Reading the interface of a minibinder for a CarD-like domain

The surface this binder covers is a patch of helices and connecting loop on a CarD-like/TRCF RNAP-interacting domain-containing protein from Erysipelotrichia. The binder is a helical miniprotein of 65 residues. Every structure and binding outcome here comes from computation, and nothing has been measured.

The target: MKQFNVNDSVIHFREGLATIHGVNKMNNRDYFLVRINKTNGETIYVPFASANDIIRAIMTKEEADDLLRYIKTIKKEFNTNTKQRRDAYKRRLASGSVKEISHLYRELYFYYQIGGEGNDEIKLGPVDFELLNYAHNMLMDELALSYDQPRREIEQFVEKRINEL

The starting binder: MTKIEKLKELFIAEYPEQYEELVKDGDEEALLKLLTTEYGEEYLKHFPNPSPEFLEEYKKILKEE

Structure prediction before any mutation:
């Protein structure tokens, strides 16, 4: 079980990058005050007793490298059944697992690599695009911290790092 | 007209066939919502080259209060 401290950067399994701003006690229960790190981000009360089900620590550099190695193994797959495809995206996002979420990152990568007029295999609707971009931004927000890189440089850094590994 | 109604008419004028496909897939509401977000312009990059007039009007509609 990991300990969480005030001022830690953490990952909220649904909201992404967040910061523990404080601790509060209500009705004889202790809560972390977790501020989501985005414009107009909310503060969420996370009970101590269930914190490990809701938040986790930022990946270390070694863990991030292992994730990038895993990402390299992900095969190009595109389910043409729209409902099944979107249900799978949502399931992966809800899992809170970086490995599961990285499949969405890799799918968006394939989309841009193949993008333009010439590829009839991949047609993303607006819901697909929203879910894939959400996953992409969640991973890039965390990896910027794991690798100690500026957020606006992390996409290029990750692309380079994947090729090195 | 509302911002959404303006976006709908603008999109249909530029991409009528693509709009029909999105409606058949049940994606109309999702499309119009996406177009109002920070991701809208990025999504449009994957459509056939939009006219300069379309892009100008799109950005104008997004600035409306």
């Amino acid at each position: 079980m990991k300990q969480f401290n005030v001022n830690d950067s953490v990952i909220h399994f649904r909201e992404g990058l967040a910061t523990i701003h404080g601790v509060n006690k209500m009705n004889n229960r202790d809560y972390f005050l977790v501020r989501i790190n985005k414009t107009n981000g909310e503060t969420i009360y996370v009970p101590f007793a269930s914190a490990n089900d809701i938040i986790r620590a930022i990946m270390t550099k070694e863990e991030a490298d292992d994730l990038l190695r895993y990402i390299k193994t992900i095969k190009k797959e595109f389910n043409t059944n729209t409902k099944q495809r979107r249900d799978a995206y949502k399931r992966r996002l809800a899992s809170g697992s970086v490995k599961e979420i990285s499949h969405l990152y890799r799918e968006l990568y394939f989309y841009y690599q193949i993008g333009g007029e010439g590829n009839d295999e991949i047609k993303l609707g607006p819901v697909d695009f929203e879910l894939l971009n959400y996953a992409h931004n969640m991973l890039m927000d965390e990896l910027a911290l794991s690798y100690d890189q500026p957020r606006r440089e992390i996409e290029q850094f990750v692309e380079k790092r994947i090729n090195e590994l | 007209m509302t911002k959404i109604e303006k976006l709908k008419e603008l999109f249909i004028a530029e991409y009528p066939e693509q709009y029909e496909e999105l409606v058949k897939d049940g994606d109309e509401e999702a499309l119009l919502k996406l177009l109002t977000t920070e991701y809208g312009e990025e999504y449009l990059k994957h459509f056939p080259n939009p006219s300069p007039e379309f892009l100008e009007e799109y950005k104008k509609i997004l600035k409306e209060e």

A script chooses the mutations, always in the binder, and each candidate is compared with the working design, the best one so far.

With Asp27→Asn and Glu42→Asp, is binding tightened or loosened? Asp27 forms a salt bridge with the target's Arg86 and touches its Pro126, while Glu42 hydrogen-bonds to its Tyr112 and leans on Phe129. Loosened, by the look of the prediction, which finds no reliable placement for the binder. Losing a charge and shortening a side chain could each contribute.

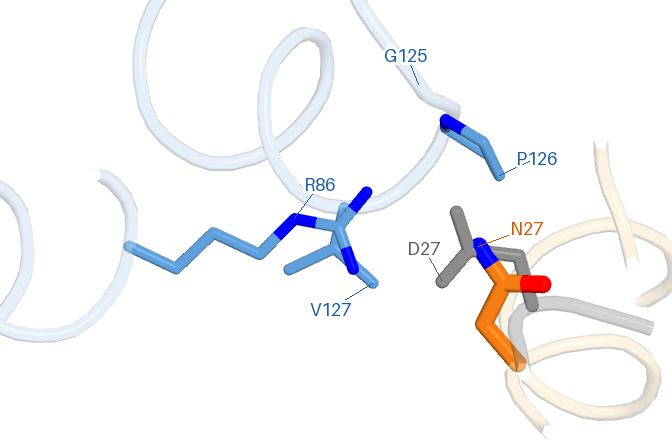
Asp27→Asn, overlaid on the earlier pose near Arg86 and Pro126, with the old side chain gray, the new one orange and target residues blue. In every panel, a dashed line is a polar contact in that particular model; some don't hold up in repeat predictions, and the text doesn't count them.

How do Leu31→Phe and Leu34→Arg affect recognition? Both leucines sit in the third helix, against the target's Pro126. Predicted recognition suffers, and the docking becomes uncertain. An aromatic ring and a long charged chain may fit poorly around the nonpolar proline.

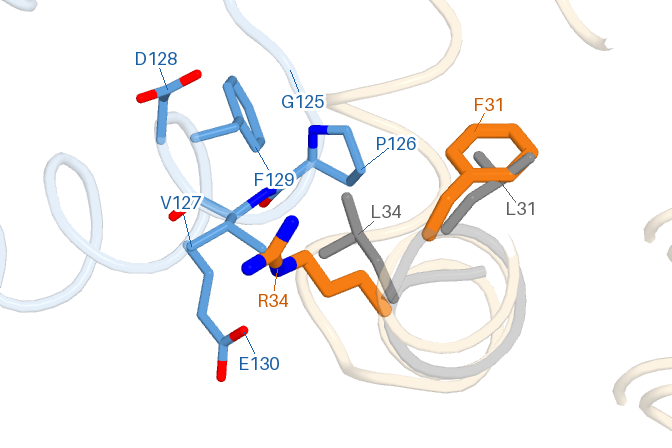
Leu31→Phe and Leu34→Arg, overlaid on the earlier pose near Pro126 and Phe129.

What is the net effect of Glu42→Ser, at the fourth-helix position that meets the target's Tyr112 and Phe129? Essentially none is predicted. Serine only grazes those rings, while the binder's His46 picks up the target's Gly115. The glutamate's hydrogen bond seems dispensable, though the starting design stays.

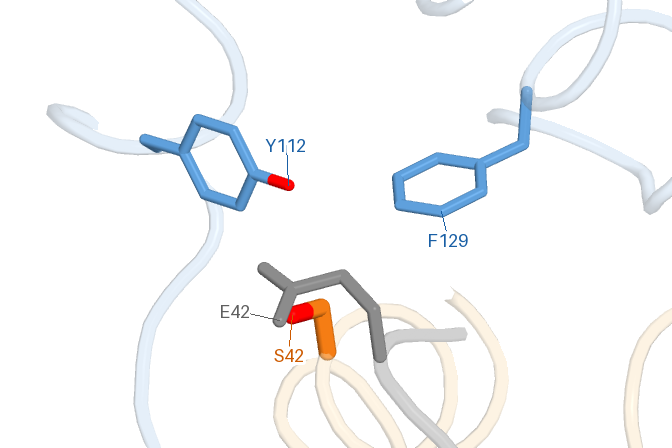
Glu42→Ser beside Tyr112 and Phe129.

Do Leu31→His and Leu34→Trp, replacing the same leucines on the target's Pro126, tighten or loosen binding? They are predicted to loosen it, leaving no trustworthy binding arrangement. Rigid rings may mould around the proline less well than leucines, though neither mutation can be singled out.

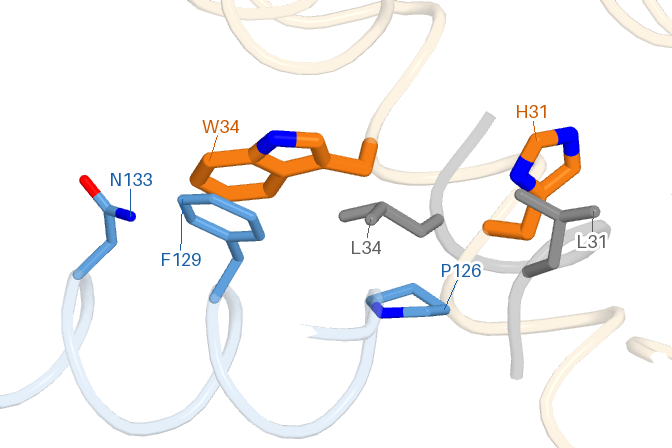
Leu31→His and Leu34→Trp near Pro126, Phe129 and Asn133.

What do Glu21→Gln and Leu22→Ile do for recognition? In the second helix, Glu21 has no lasting partner and Leu22 touches the target's Pro126. Modelled recognition improves, and this becomes the working design. Ile22 keeps the proline contact, Asp27 gains the target's Val127, and Glu42 loses its hydrogen bond. A subtle repacking or the removed charge might be responsible, but the contacts do not settle it.

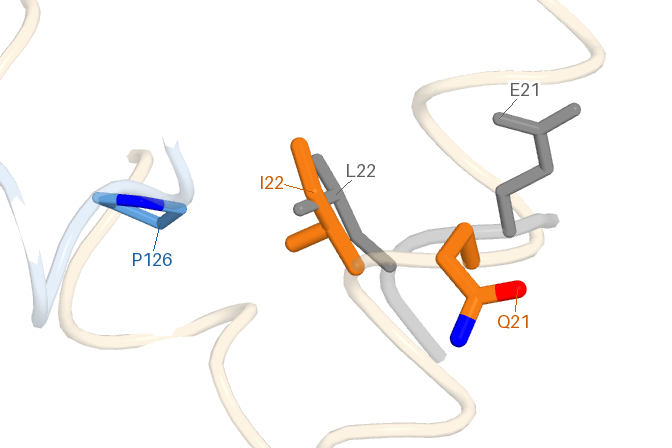
Glu21→Gln and Leu22→Ile, with Pro126.

What is the net effect of Tyr43→Lys and Phe47→Tyr? Tyr43 hydrogen-bonds to the backbone of the target's Leu124 and covers Gly125, Pro126 and Phe129, while Phe47 merely brushes Gly116 and Leu124. A large predicted loss, with no convincing complex. Lysine probably cannot replace the broad tyrosine ring, though the new hydroxyl at 47 may also be costly.

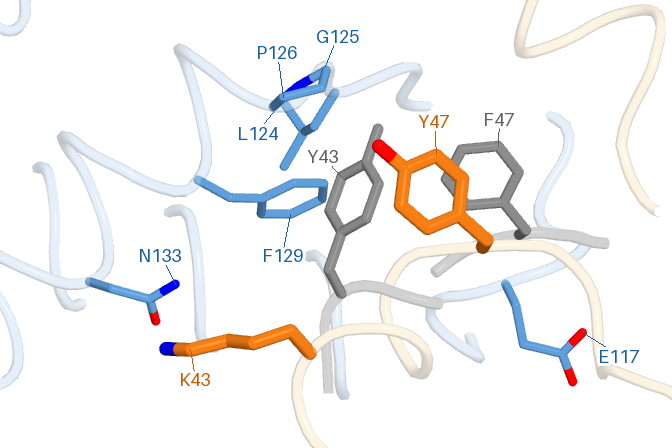
Tyr43→Lys and Phe47→Tyr near Leu124, Pro126 and Phe129.

With Asp27→Ala and Tyr43→Ser, is the hold tighter or looser? The aspartate pairs with the target's Arg86, and the tyrosine spans its Leu124, Pro126 and Phe129. Much looser, the prediction says, and the binder's position is left unresolved. These small replacements give up both a charge and a ring, so the blame cannot be divided.

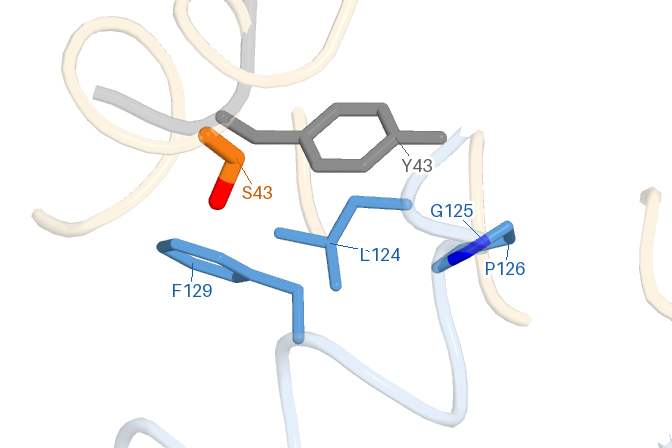
Tyr43→Ser, overlaid on the earlier pose beside Leu124, Pro126 and Phe129.

How does recognition respond to Leu31→Val alone, at its contact with the target's Pro126? Computed recognition suffers badly, and no dependable docking remains. Here the cause is a single mutation. Valine is shorter and less comfortable in a helix, suggesting that leucine's shape matters beyond its greasiness.

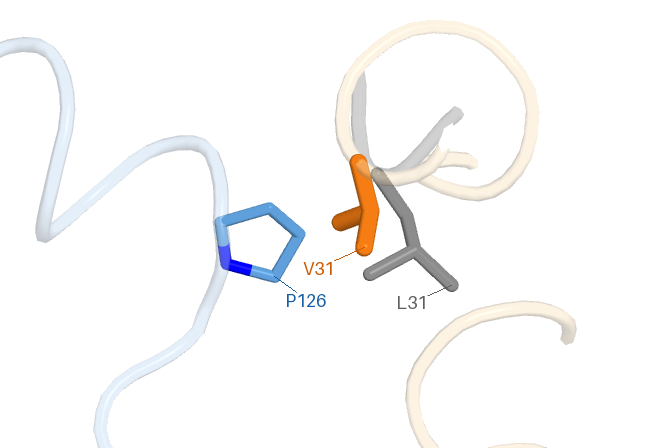
Leu31→Val, overlaid on the earlier pose next to Pro126.

What is the net effect of Asp25→Met, where the second-helix aspartate only skims the target's Thr82? A large predicted gain, and the mutation is carried forward. Methionine lies against the target's Ile122 and Gly125. The binder's Gln18 also reaches Ile122, and Gln21 hydrogen-bonds to the backbone of Asp120, although Glu17 now approaches that residue's like charge. A flexible nonpolar chain plausibly suits this loop better than a carboxylate that is costly to bury.

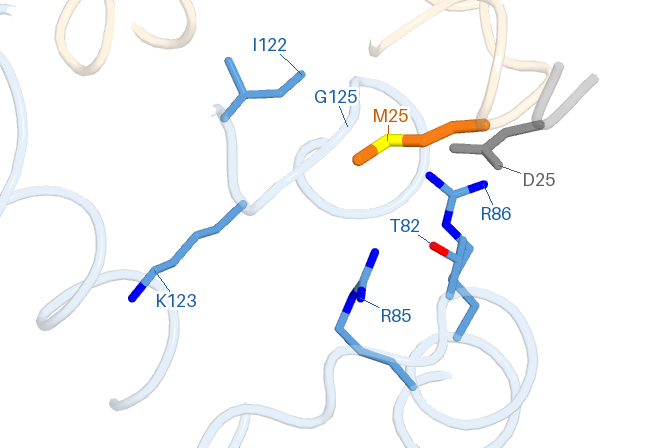
Asp25→Met among Thr82, Arg86, Ile122 and Gly125.

Do Tyr39→Ala and Pro48→Val tighten or loosen binding? Tyr39 touches the target's Asn133 and hydrogen-bonds to Asn137, while Pro48 rests on its Gly118. Tightened, in the model, so both join the working design. Ala39 and Glu42 meet the target's Phe129, Phe47 gains Leu108 and Tyr111, and Val48 has no regular partner. The recent contacts at binder positions 17, 18 and 21 disappear. Together, the mutations may let the fourth helix settle closer to the aromatic patch.

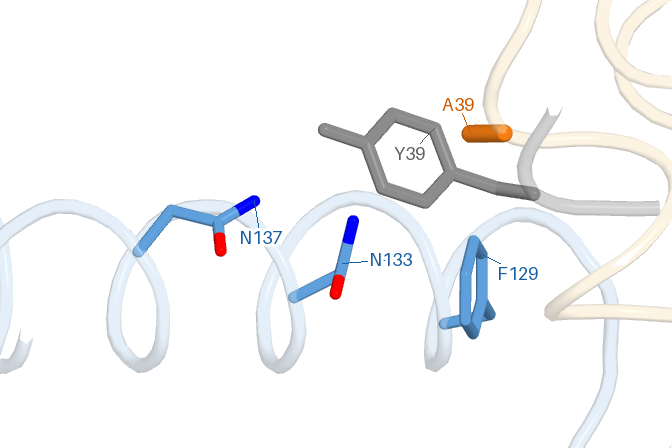
Tyr39→Ala near Phe129, Asn133 and Asn137.

How do Lys33→Glu and Leu55→Trp, at positions with no persistent target contact, affect recognition? It looks essentially the same in the prediction, and neither is kept. Glu33 approaches the target's similarly charged Glu130 without evident cost, and Trp55 stays off the interface.

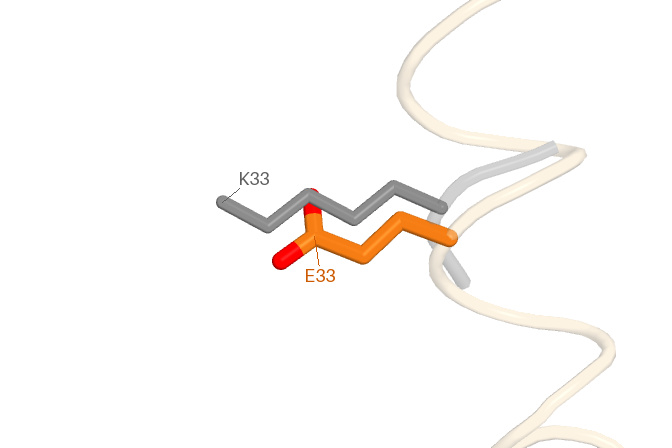
Lys33→Glu, with no target residue close enough to draw.

What is the net effect of Lys33→Glu with Glu42→Val? Lys33 has no partner, while Glu42 again hydrogen-bonds to the target's Tyr112 and touches Phe129. A net loss in predicted binding. Glu33 stays clear and Val42 touches both rings, but Phe47 loses the target's Tyr112 and Gly125. Since serine was tolerated at 42, valine's branching is a likelier suspect than the missing bond, though the pairing leaves this unproven.

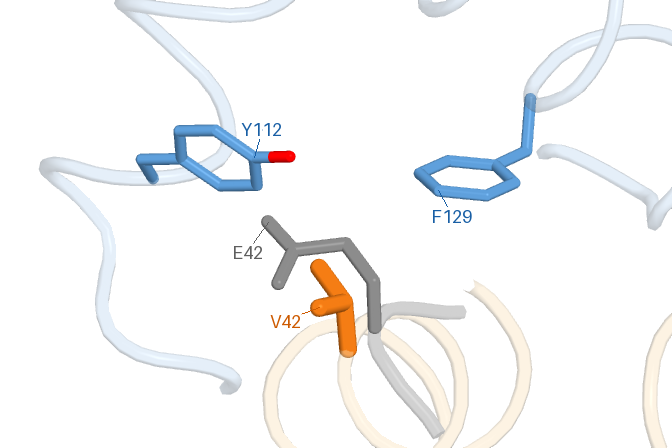
Glu42→Val beside Tyr112 and Phe129.

With Glu17→Lys and Leu55→Trp, neither replacing a stable contact, is binding tightened or loosened? Loosened, going by the model. Lys17 just reaches the target's Asp120 and Trp55 remains unengaged. Gln18 and Gln21 catch the target loop, but Leu34 and Ala39 leave Phe129 and Glu42 loses its hydrogen bond. The binder may be shifting toward the loop at the aromatic patch's expense.

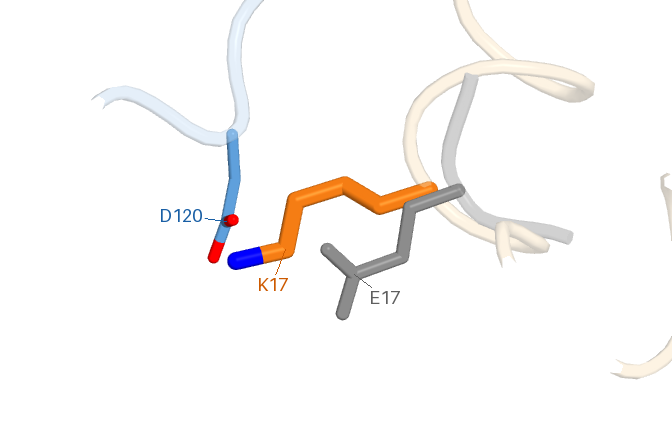
Glu17→Lys near Asp120.

What happens to recognition with Leu31→Tyr and Asn49→Tyr? Leu31 presses on the target's Pro126, and Asn49, in a binder loop, grazes its Glu117. Recognition is predicted to suffer. Tyr31 keeps the proline contact, and Tyr49 lies along the target's Gly115, Gly116 and Glu117, adding a backbone hydrogen bond. Yet Ala39 loses Phe129 and Phe47 loses Gly125, so gains at the rim apparently fail to offset a disturbed centre.

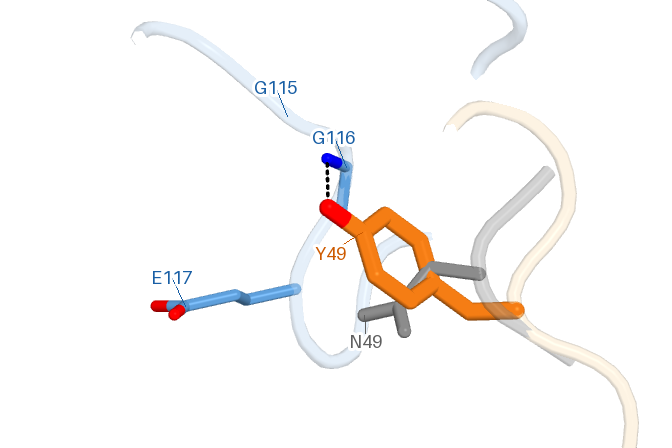
Asn49→Tyr along Gly115, Gly116 and Glu117.

What is the net effect of Lys8→Arg, at a first-helix position clear of the target? No real change is predicted, and Lys8 stays. Arginine preserves the charge and likewise finds no partner.

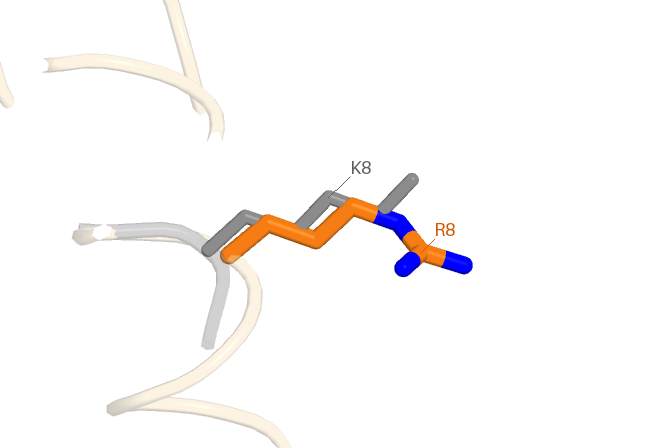
Lys8→Arg, with no target residue within drawing range.

Do Glu42→Asp and Phe47→Leu tighten or loosen the grip? Glu42 meets the target's Tyr112 and Phe129, while Phe47 nestles among those rings, Leu108, Tyr111, Leu124 and Gly125. The computed grip is far looser. Asp42 hardly reaches its neighbours, and Leu47 shows only a backbone hydrogen bond to the target's Lys123. Tyr43 regains its bond to Leu124, to little avail. The vacated hydrophobic pocket is the likely cause, though Asp42 may contribute.

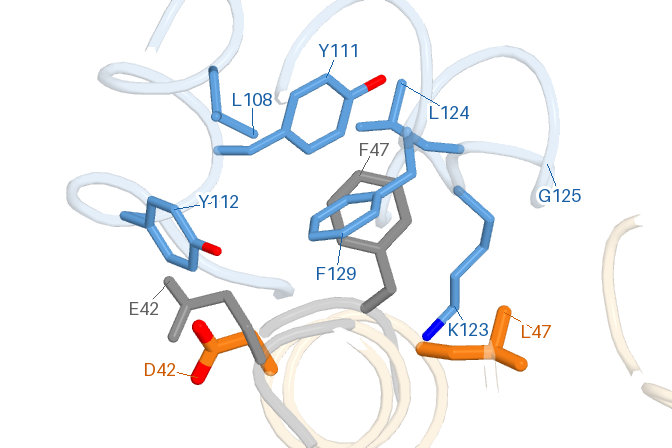
Glu42→Asp and Phe47→Leu near Leu108, Tyr111, Tyr112, Lys123 and Phe129.

The best design overall carries Glu21→Gln, Leu22→Ile, Asp25→Met, Tyr39→Ala and Pro48→Val. It is predicted to bind far better than the start, with a confidently modelled interface.

Its sequence: MTKIEKLKELFIAEYPEQYEQIVKMGDEEALLKLLTTEAGEEYLKHFVNPSPEFLEEYKKILKEE

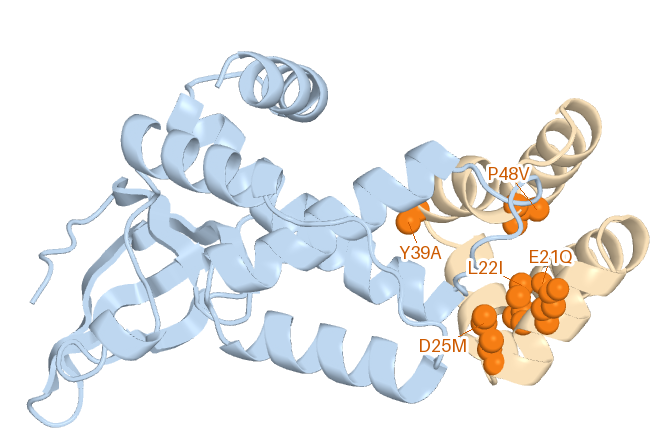
The final complex, with the target pale blue, the binder pale orange and the changed side chains as orange spheres.

The predictions favor a nonpolar collar around the target's Pro126, made from the binder's Ile22, Leu31, Leu34 and Tyr43, with Asp27 alongside to pair with Arg86. Met25, the clearest single gain, extends that cover over the target's Leu124 and Gly125. On the aromatic patch, they favor Phe47 among the target's Leu108, Tyr111, Tyr112 and Phe129, flanked by His46 and Glu42, with a small Ala39 (adopted together with Val48) against Phe129.

The modelled results argue against shortening Leu31 and, less directly because those mutations came in pairs, against rings at 31, bulk or charge at 34, a neutral residue at 27, or replacing Tyr43 or Phe47. Above all, they discourage trading the fit around the target's Pro126 and Phe129 for extra contacts at the rim.